# Side-chain changes in a nanobody against a bacterial four-helix bundle protein

The nanobody covers a mostly helical surface of its target, a bacterial four-helix bundle protein. One helix presents arginine, tyrosine and glutamate among smaller residues, and beside it lie the end of another helix and the C-terminal tail.

Target sequence: MVFAKRFEELEVWQTARELTRQIYELTRTGSFSHDFGLRDQIRRAAVSIMSNIAEGYESGSKPAYLRYLSYAKASAGEVRAQLYVALDAGYLSPESYDALHNLAEKCSAQLSRFIVSLGGTYGT

Starting nanobody: QVQLVESGGGLVQAGGSLRLSCAASGRTSSIFEMGWFRRAPGKEREFVATIILGIRIAFYTDSVKGRFTISRDHAKNTVSLQMNSLRPEDTAVYYCAAGIDKRNLDRPENVDYWGQGTRVTVSA

The two are predicted to dock like this:
Amino acid sequence: MVFAKRFEELEVWQTARELTRQIYELTRTGSFSHDFGLRDQIRRAAVSIMSNIAEGYESGSKPAYLRYLSYAKASAGEVRAQLYVALDAGYLSPESYDALHNLAEKCSAQLSRFIVSLGGTYGT
Amino acid sequence: QVQLVESGGGLVQAGGSLRLSCAASGRTSSIFEMGWFRRAPGKEREFVATIILGIRIAFYTDSVKGRFTISRDHAKNTVSLQMNSLRPEDTAVYYCAAGIDKRNLDRPENVDYWGQGTRVTVSA
């Protein structure tokens, strides 16, 4: 794999950026935009994915990078959970849910591979 | 509040193994990360291993990598530390630690809850 020269070149960061863009689009209008609590929570979780990847990249140390990528992965899980809440509340169509869920899953999988490539270990 | 109870400490010969366990009780749904610190005589507490509970990503201090394994037990409120190939320098009081936020738990100032400690003595 070619090493990125900037965090913007990381595929995982680009996936997180697209997920965040779609979450802001989803939460800008309609009934979801009026649920300030859930809207703010899911927006923060999505932005946190991007922020933690960037902070990890800029950290200059492998242990810090692993920590930040792990926090990004946890935030991707938060987005996935909150999408279920938004679906059950009737804020998004099944098609929109599937698209966002798949992006969040893709982001989580990319983070997992990245964490492993840096020597991260999963406990059992 | 959260209470942490360690078990499994004791005396073991160099090259031997021990398994520590930490049971969490109380408001455990708020716990993000759990792990182990140790304090050898005359030294400060040092990070040994932690695990992010939801995504099961583990972190280890360099001196224990490959010898120690942190895991969640069958009950999701219990974390274990399998310590293999023990050395006399592993002799310490081992403390369970828990954090409720996405803050680097390998720093003791970020620990929200501590256990009472369990002594591990490794004889030559």

Residues are numbered sequentially along each chain, not by an antibody scheme. All structures and effects described here come from computation, and none from experiment. Each trial makes one change to the running best and is compared with it.

## Trial 1: A to T at position 58

Predicted affinity rises with A to T at position 58, in CDR2, and the change is carried forward. Alanine holds target T121 only through a hydrogen bond between backbones. Threonine keeps this bond and adds side-chain hydrogen bonds to the same residue. The firmer hold on the tail probably outweighs a loss elsewhere, where binder D106 gives up its packing and salt bridge with target R67.

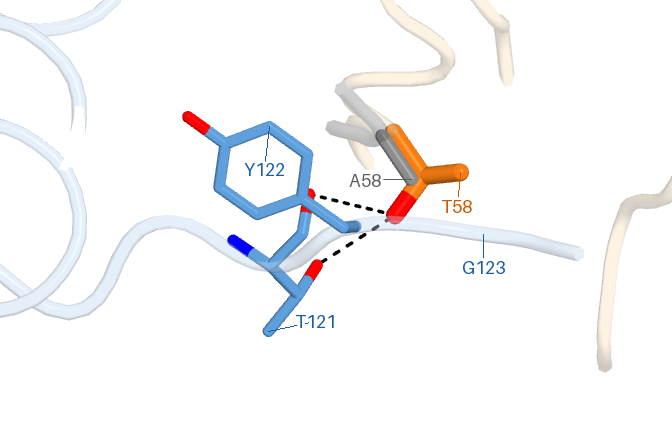
A to T at position 58, with the old side chain gray, the new one orange and target T121, Y122 and G123 blue. Only one of the repeated predictions is pictured each time, with dashes for its possible hydrogen bonds; a bond that most other predictions lack is treated as absent in the text.

## Trial 2: E to W at position 33

Changing E to W at position 33, in CDR1, is predicted to impair binding severely. Glutamate forms a salt bridge with target R67, whereas the tryptophan variant cannot be placed reliably on the target. Lost charge and added bulk are both plausible causes, and E33 stays.

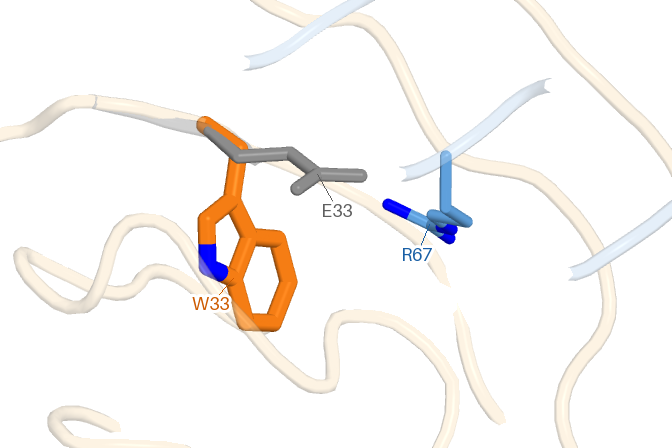
E to W at position 33, overlaid on the earlier design's pose beside target R67.

## Trial 3: K to E at position 102

With K to E at position 102, in CDR3, predicted affinity falls sharply. Lysine lies against target Y71, hydrogen-bonds to target S75 and pairs with target E78. The variant has no dependable modelled arrangement, but glutamate would presumably turn that attraction into repulsion. Lysine is retained.

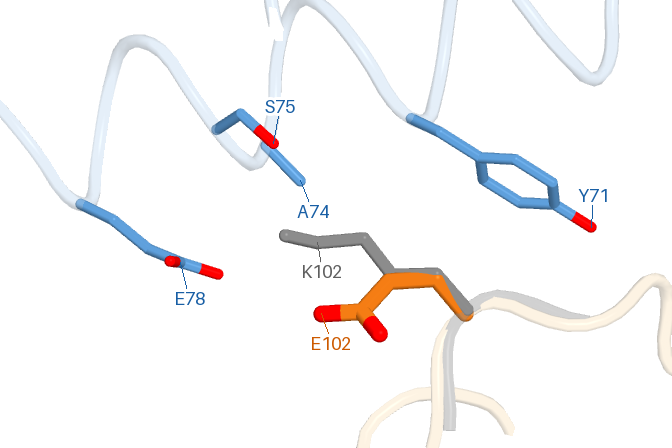
K to E at position 102, overlaid on the earlier pose with target Y71, A74, S75 and E78.

## Trial 4: R to G at position 56

R to G at position 56, in CDR2, brings a large fall in predicted affinity and is set aside. Arginine rests against target T124, and its backbone bonds to that of target G123. The variant's placement is uncertain. Since glycine could make the same backbone bond, the contacts do not explain so large a loss.

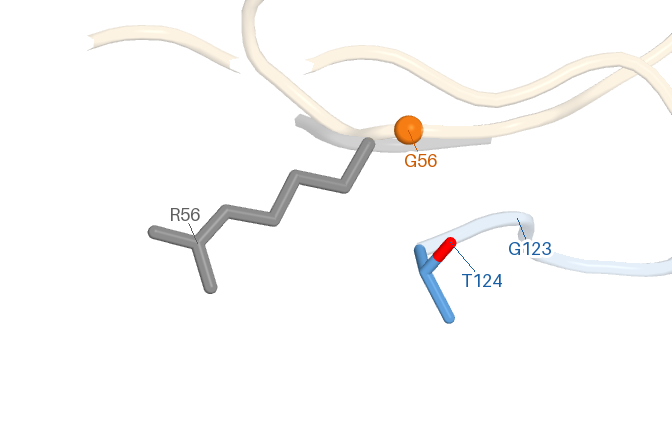
R to G at position 56 beside target G123 and T124.

## Trial 5: L to I at position 105

Predicted affinity falls steeply on changing L to I at position 105, in CDR3, so leucine stays. It only grazes target R67 and Y71, and no reliable complex emerges with isoleucine. Direct contacts explain little here, although branching closer to the backbone may disturb the loop's shape.

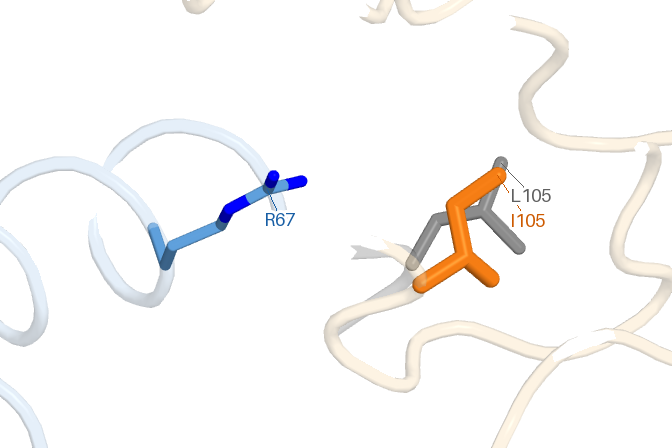
L to I at position 105 near target R67.

## Trial 6: G to S at position 54

G to S at position 54, in CDR2, is predicted to improve binding and joins the running best. Glycine has no persistent contact with the target, and serine merely brushes target A74. That hardly accounts for the gain. One possibility is that serine, being less flexible, steadies the loop.

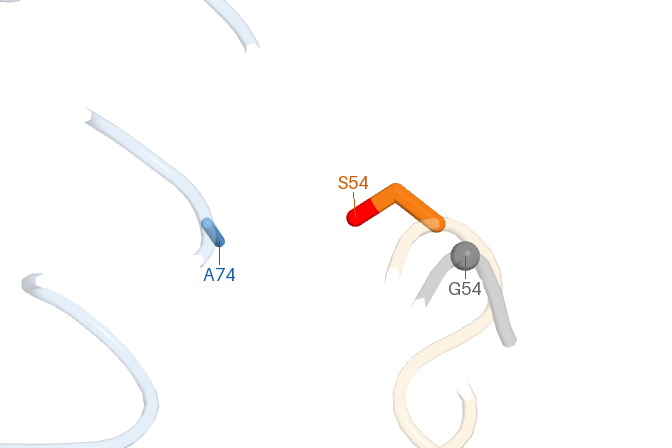
G to S at position 54 near target A74.

## Trial 7: D to E at position 106

Changing D to E at position 106, in CDR3, raises predicted affinity, and glutamate is carried forward. In the running best, aspartate scarcely reaches target R67, whereas glutamate lies against it and forms a salt bridge. The extra methylene group probably lets the same charge reach its partner, restoring the pairing lost in trial 1.

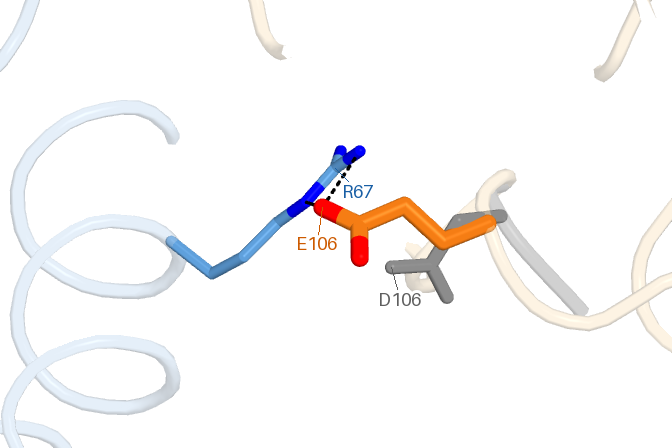
D to E at position 106 beside target R67.

## Trial 8: F to M at position 59

A large fall in predicted affinity follows F to M at position 59, in CDR2, and phenylalanine is kept. Both side chains sit against target L66 and R67, so the contact partners alone give no explanation. A flat, rigid ring may cover this patch better than a flexible chain does.

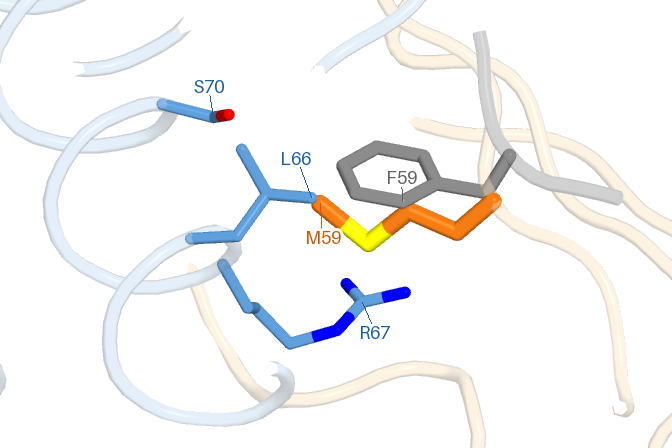
F to M at position 59 with target L66, R67 and S70.

## Trial 9: R to G at position 56, alongside S54 and E106

Made in the present running best, R to G at position 56 leaves predicted affinity about the same, and arginine stays. Glycine preserves the backbone bond to target G123 but loses the packing and hydrogen bond with target T124. The contrast with trial 4 suggests that glycine's cost depends on the rest of the binder, though the roles of S54 and E106 cannot be separated.

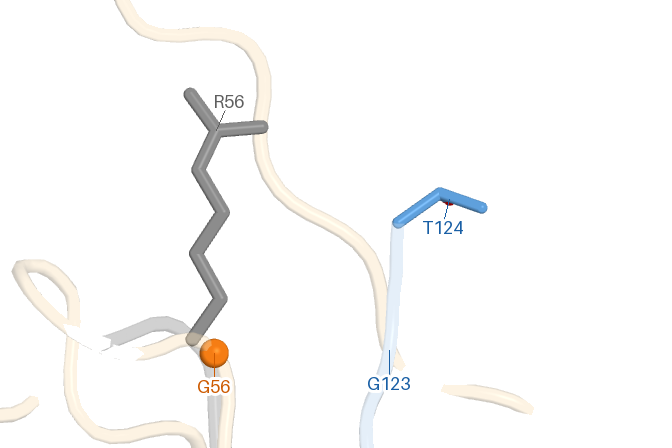
R to G at position 56 with target G123 and T124.

## Trial 10: I to W at position 57

I to W at position 57, in CDR2, is predicted to impair binding greatly and is not adopted. Isoleucine nestles among target S70, I115 and Y122, where the helices meet the tail. The tryptophan variant cannot be positioned with confidence, perhaps because its double ring is too large for this space.

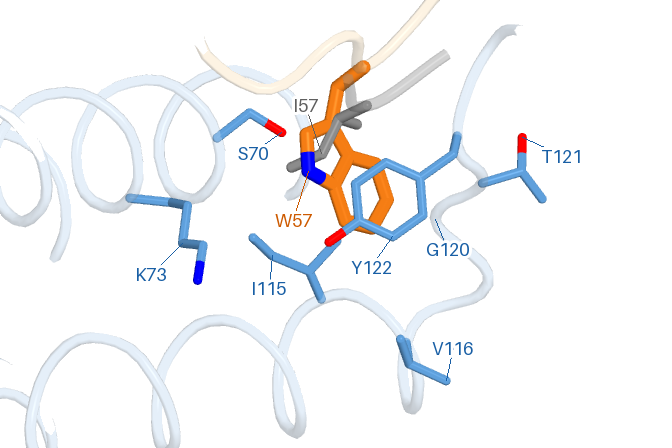
I to W at position 57 among target residues including S70, K73, I115 and Y122.

## Trial 11: R to L at position 56

Predicted affinity is essentially unchanged by R to L at position 56, so the running best stands. Leucine keeps the backbone bond to target G123 and lies against both G123 and T124, without arginine's hydrogen bond to the latter. In this background, the backbone pairing appears to matter more than the side chain.

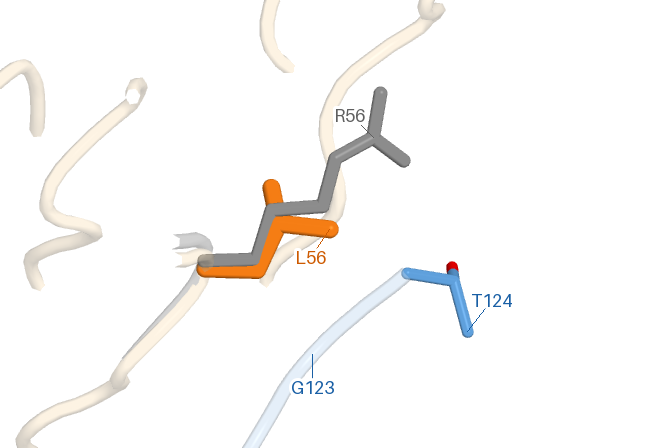
R to L at position 56 beside target G123 and T124.

## Trial 12: R to Y at position 103

With R to Y at position 103, in CDR3, predicted affinity falls, and arginine is retained. Both residues hydrogen-bond to target Y71 through their backbone, so the contacts leave the loss unexplained.

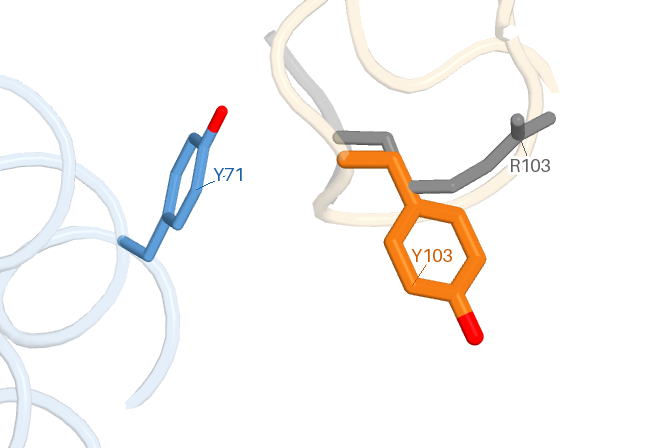
R to Y at position 103 near target Y71.

## Trial 13: I to F at position 55

Changing I to F at position 55, in CDR2, sharply lowers predicted affinity. Isoleucine fits against target S70, K73 and A74, while the phenylalanine variant has no trustworthy placement. A ring may be too bulky this close to the helix, and I55 stays.

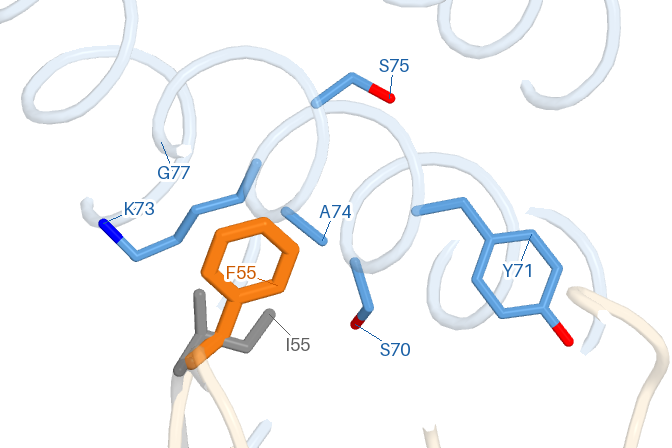
I to F at position 55, overlaid on the earlier pose near target S70, Y71, K73 and A74.

## Trial 14: I to Y at position 57

I to Y at position 57 is predicted to impair binding severely and is discarded. Tyrosine keeps isoleucine's contacts with target S70, I115 and Y122 and adds a hydrogen bond to Y122. Binder E33, I52 and K102 also gain contacts, with target Y71, S70 and S75 respectively. However, binder T58 loses its side-chain bond to the backbone of target T121, and binder N104 its backbone bond to target Y71. As with tryptophan, the ring probably fits poorly, here shifting the interface in a way that added contacts do not repay.

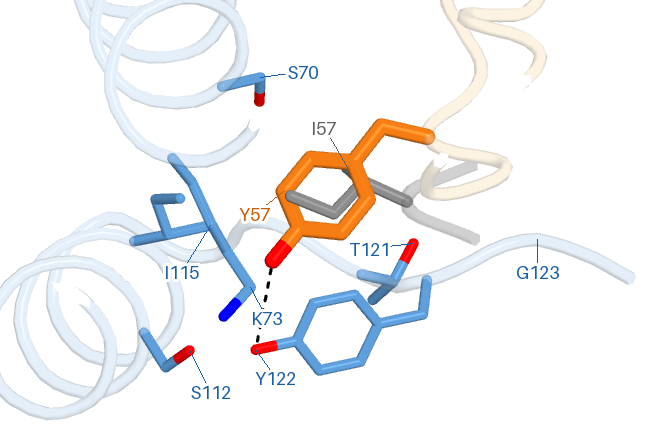
I to Y at position 57 among target residues including S70, I115, T121 and Y122.

## Trial 15: T to Q at position 50

Predicted affinity falls steeply with T to Q at position 50, in CDR2, and threonine remains. Either residue hydrogen-bonds to target R67. With glutamine, however, binder E33 loses its salt bridge to that arginine, and binder T58 loses a backbone hydrogen bond to target T121. The longer side chain seems to keep its own bond at the expense of others.

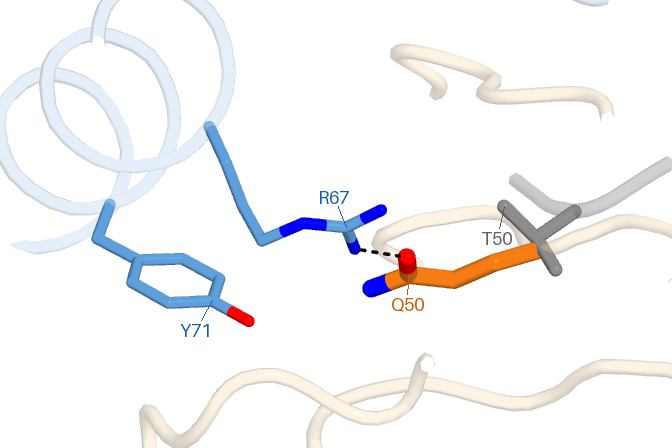
T to Q at position 50 with target R67 and Y71.

## The design with S54, T58 and E106

The best design overall combines A to T at position 58, G to S at position 54 and D to E at position 106. Its predicted affinity is far above that of the start, and its interface is modelled with confidence.

Final nanobody: QVQLVESGGGLVQAGGSLRLSCAASGRTSSIFEMGWFRRAPGKEREFVATIILSIRITFYTDSVKGRFTISRDHAKNTVSLQMNSLRPEDTAVYYCAAGIDKRNLERPENVDYWGQGTRVTVSA

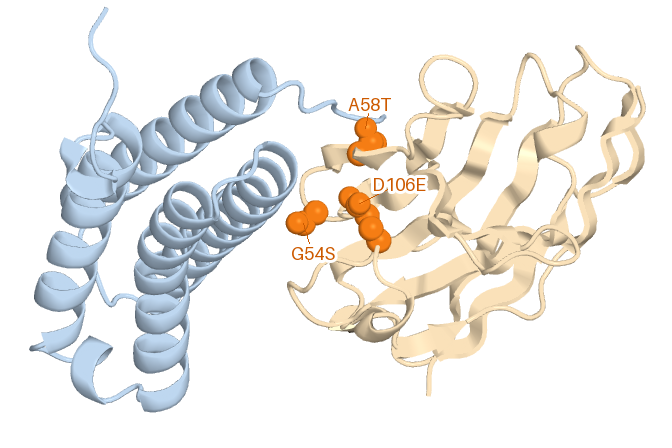
The final complex, with the target pale blue, the binder pale orange and the side chains that differ from the start as orange spheres.

## What the predictions favor on this surface

The predictions favor a binder that surrounds target R67 with polar side chains of suitable length: glutamates at 33 and 106 for salt bridges, with T50 and N104 for hydrogen bonds. Further along the helix, they favor a positive charge at binder position 102, facing target E78. Binder F32 and I52 cover target Y71, although neither they nor N104 are varied here.

Among the hydrophobic positions, the preference is for an aromatic ring at 59 and compact aliphatic side chains at 55 and 57. The target's tail is held by the binder's backbone at 56 and 58, reinforced by the hydroxyl of T58. Position 56 tolerates leucine or glycine once S54 and E106 are present. Binder S54, R103 and L105 are preferred to the alternatives tried, despite little side-chain contact with the target.

The changes to avoid are aromatic rings at 33, 55 and 57, charge reversal at 102, methionine at 59 and the longer glutamine at 50. On this surface, an added contact appears to help only when the side chain also fits the space available.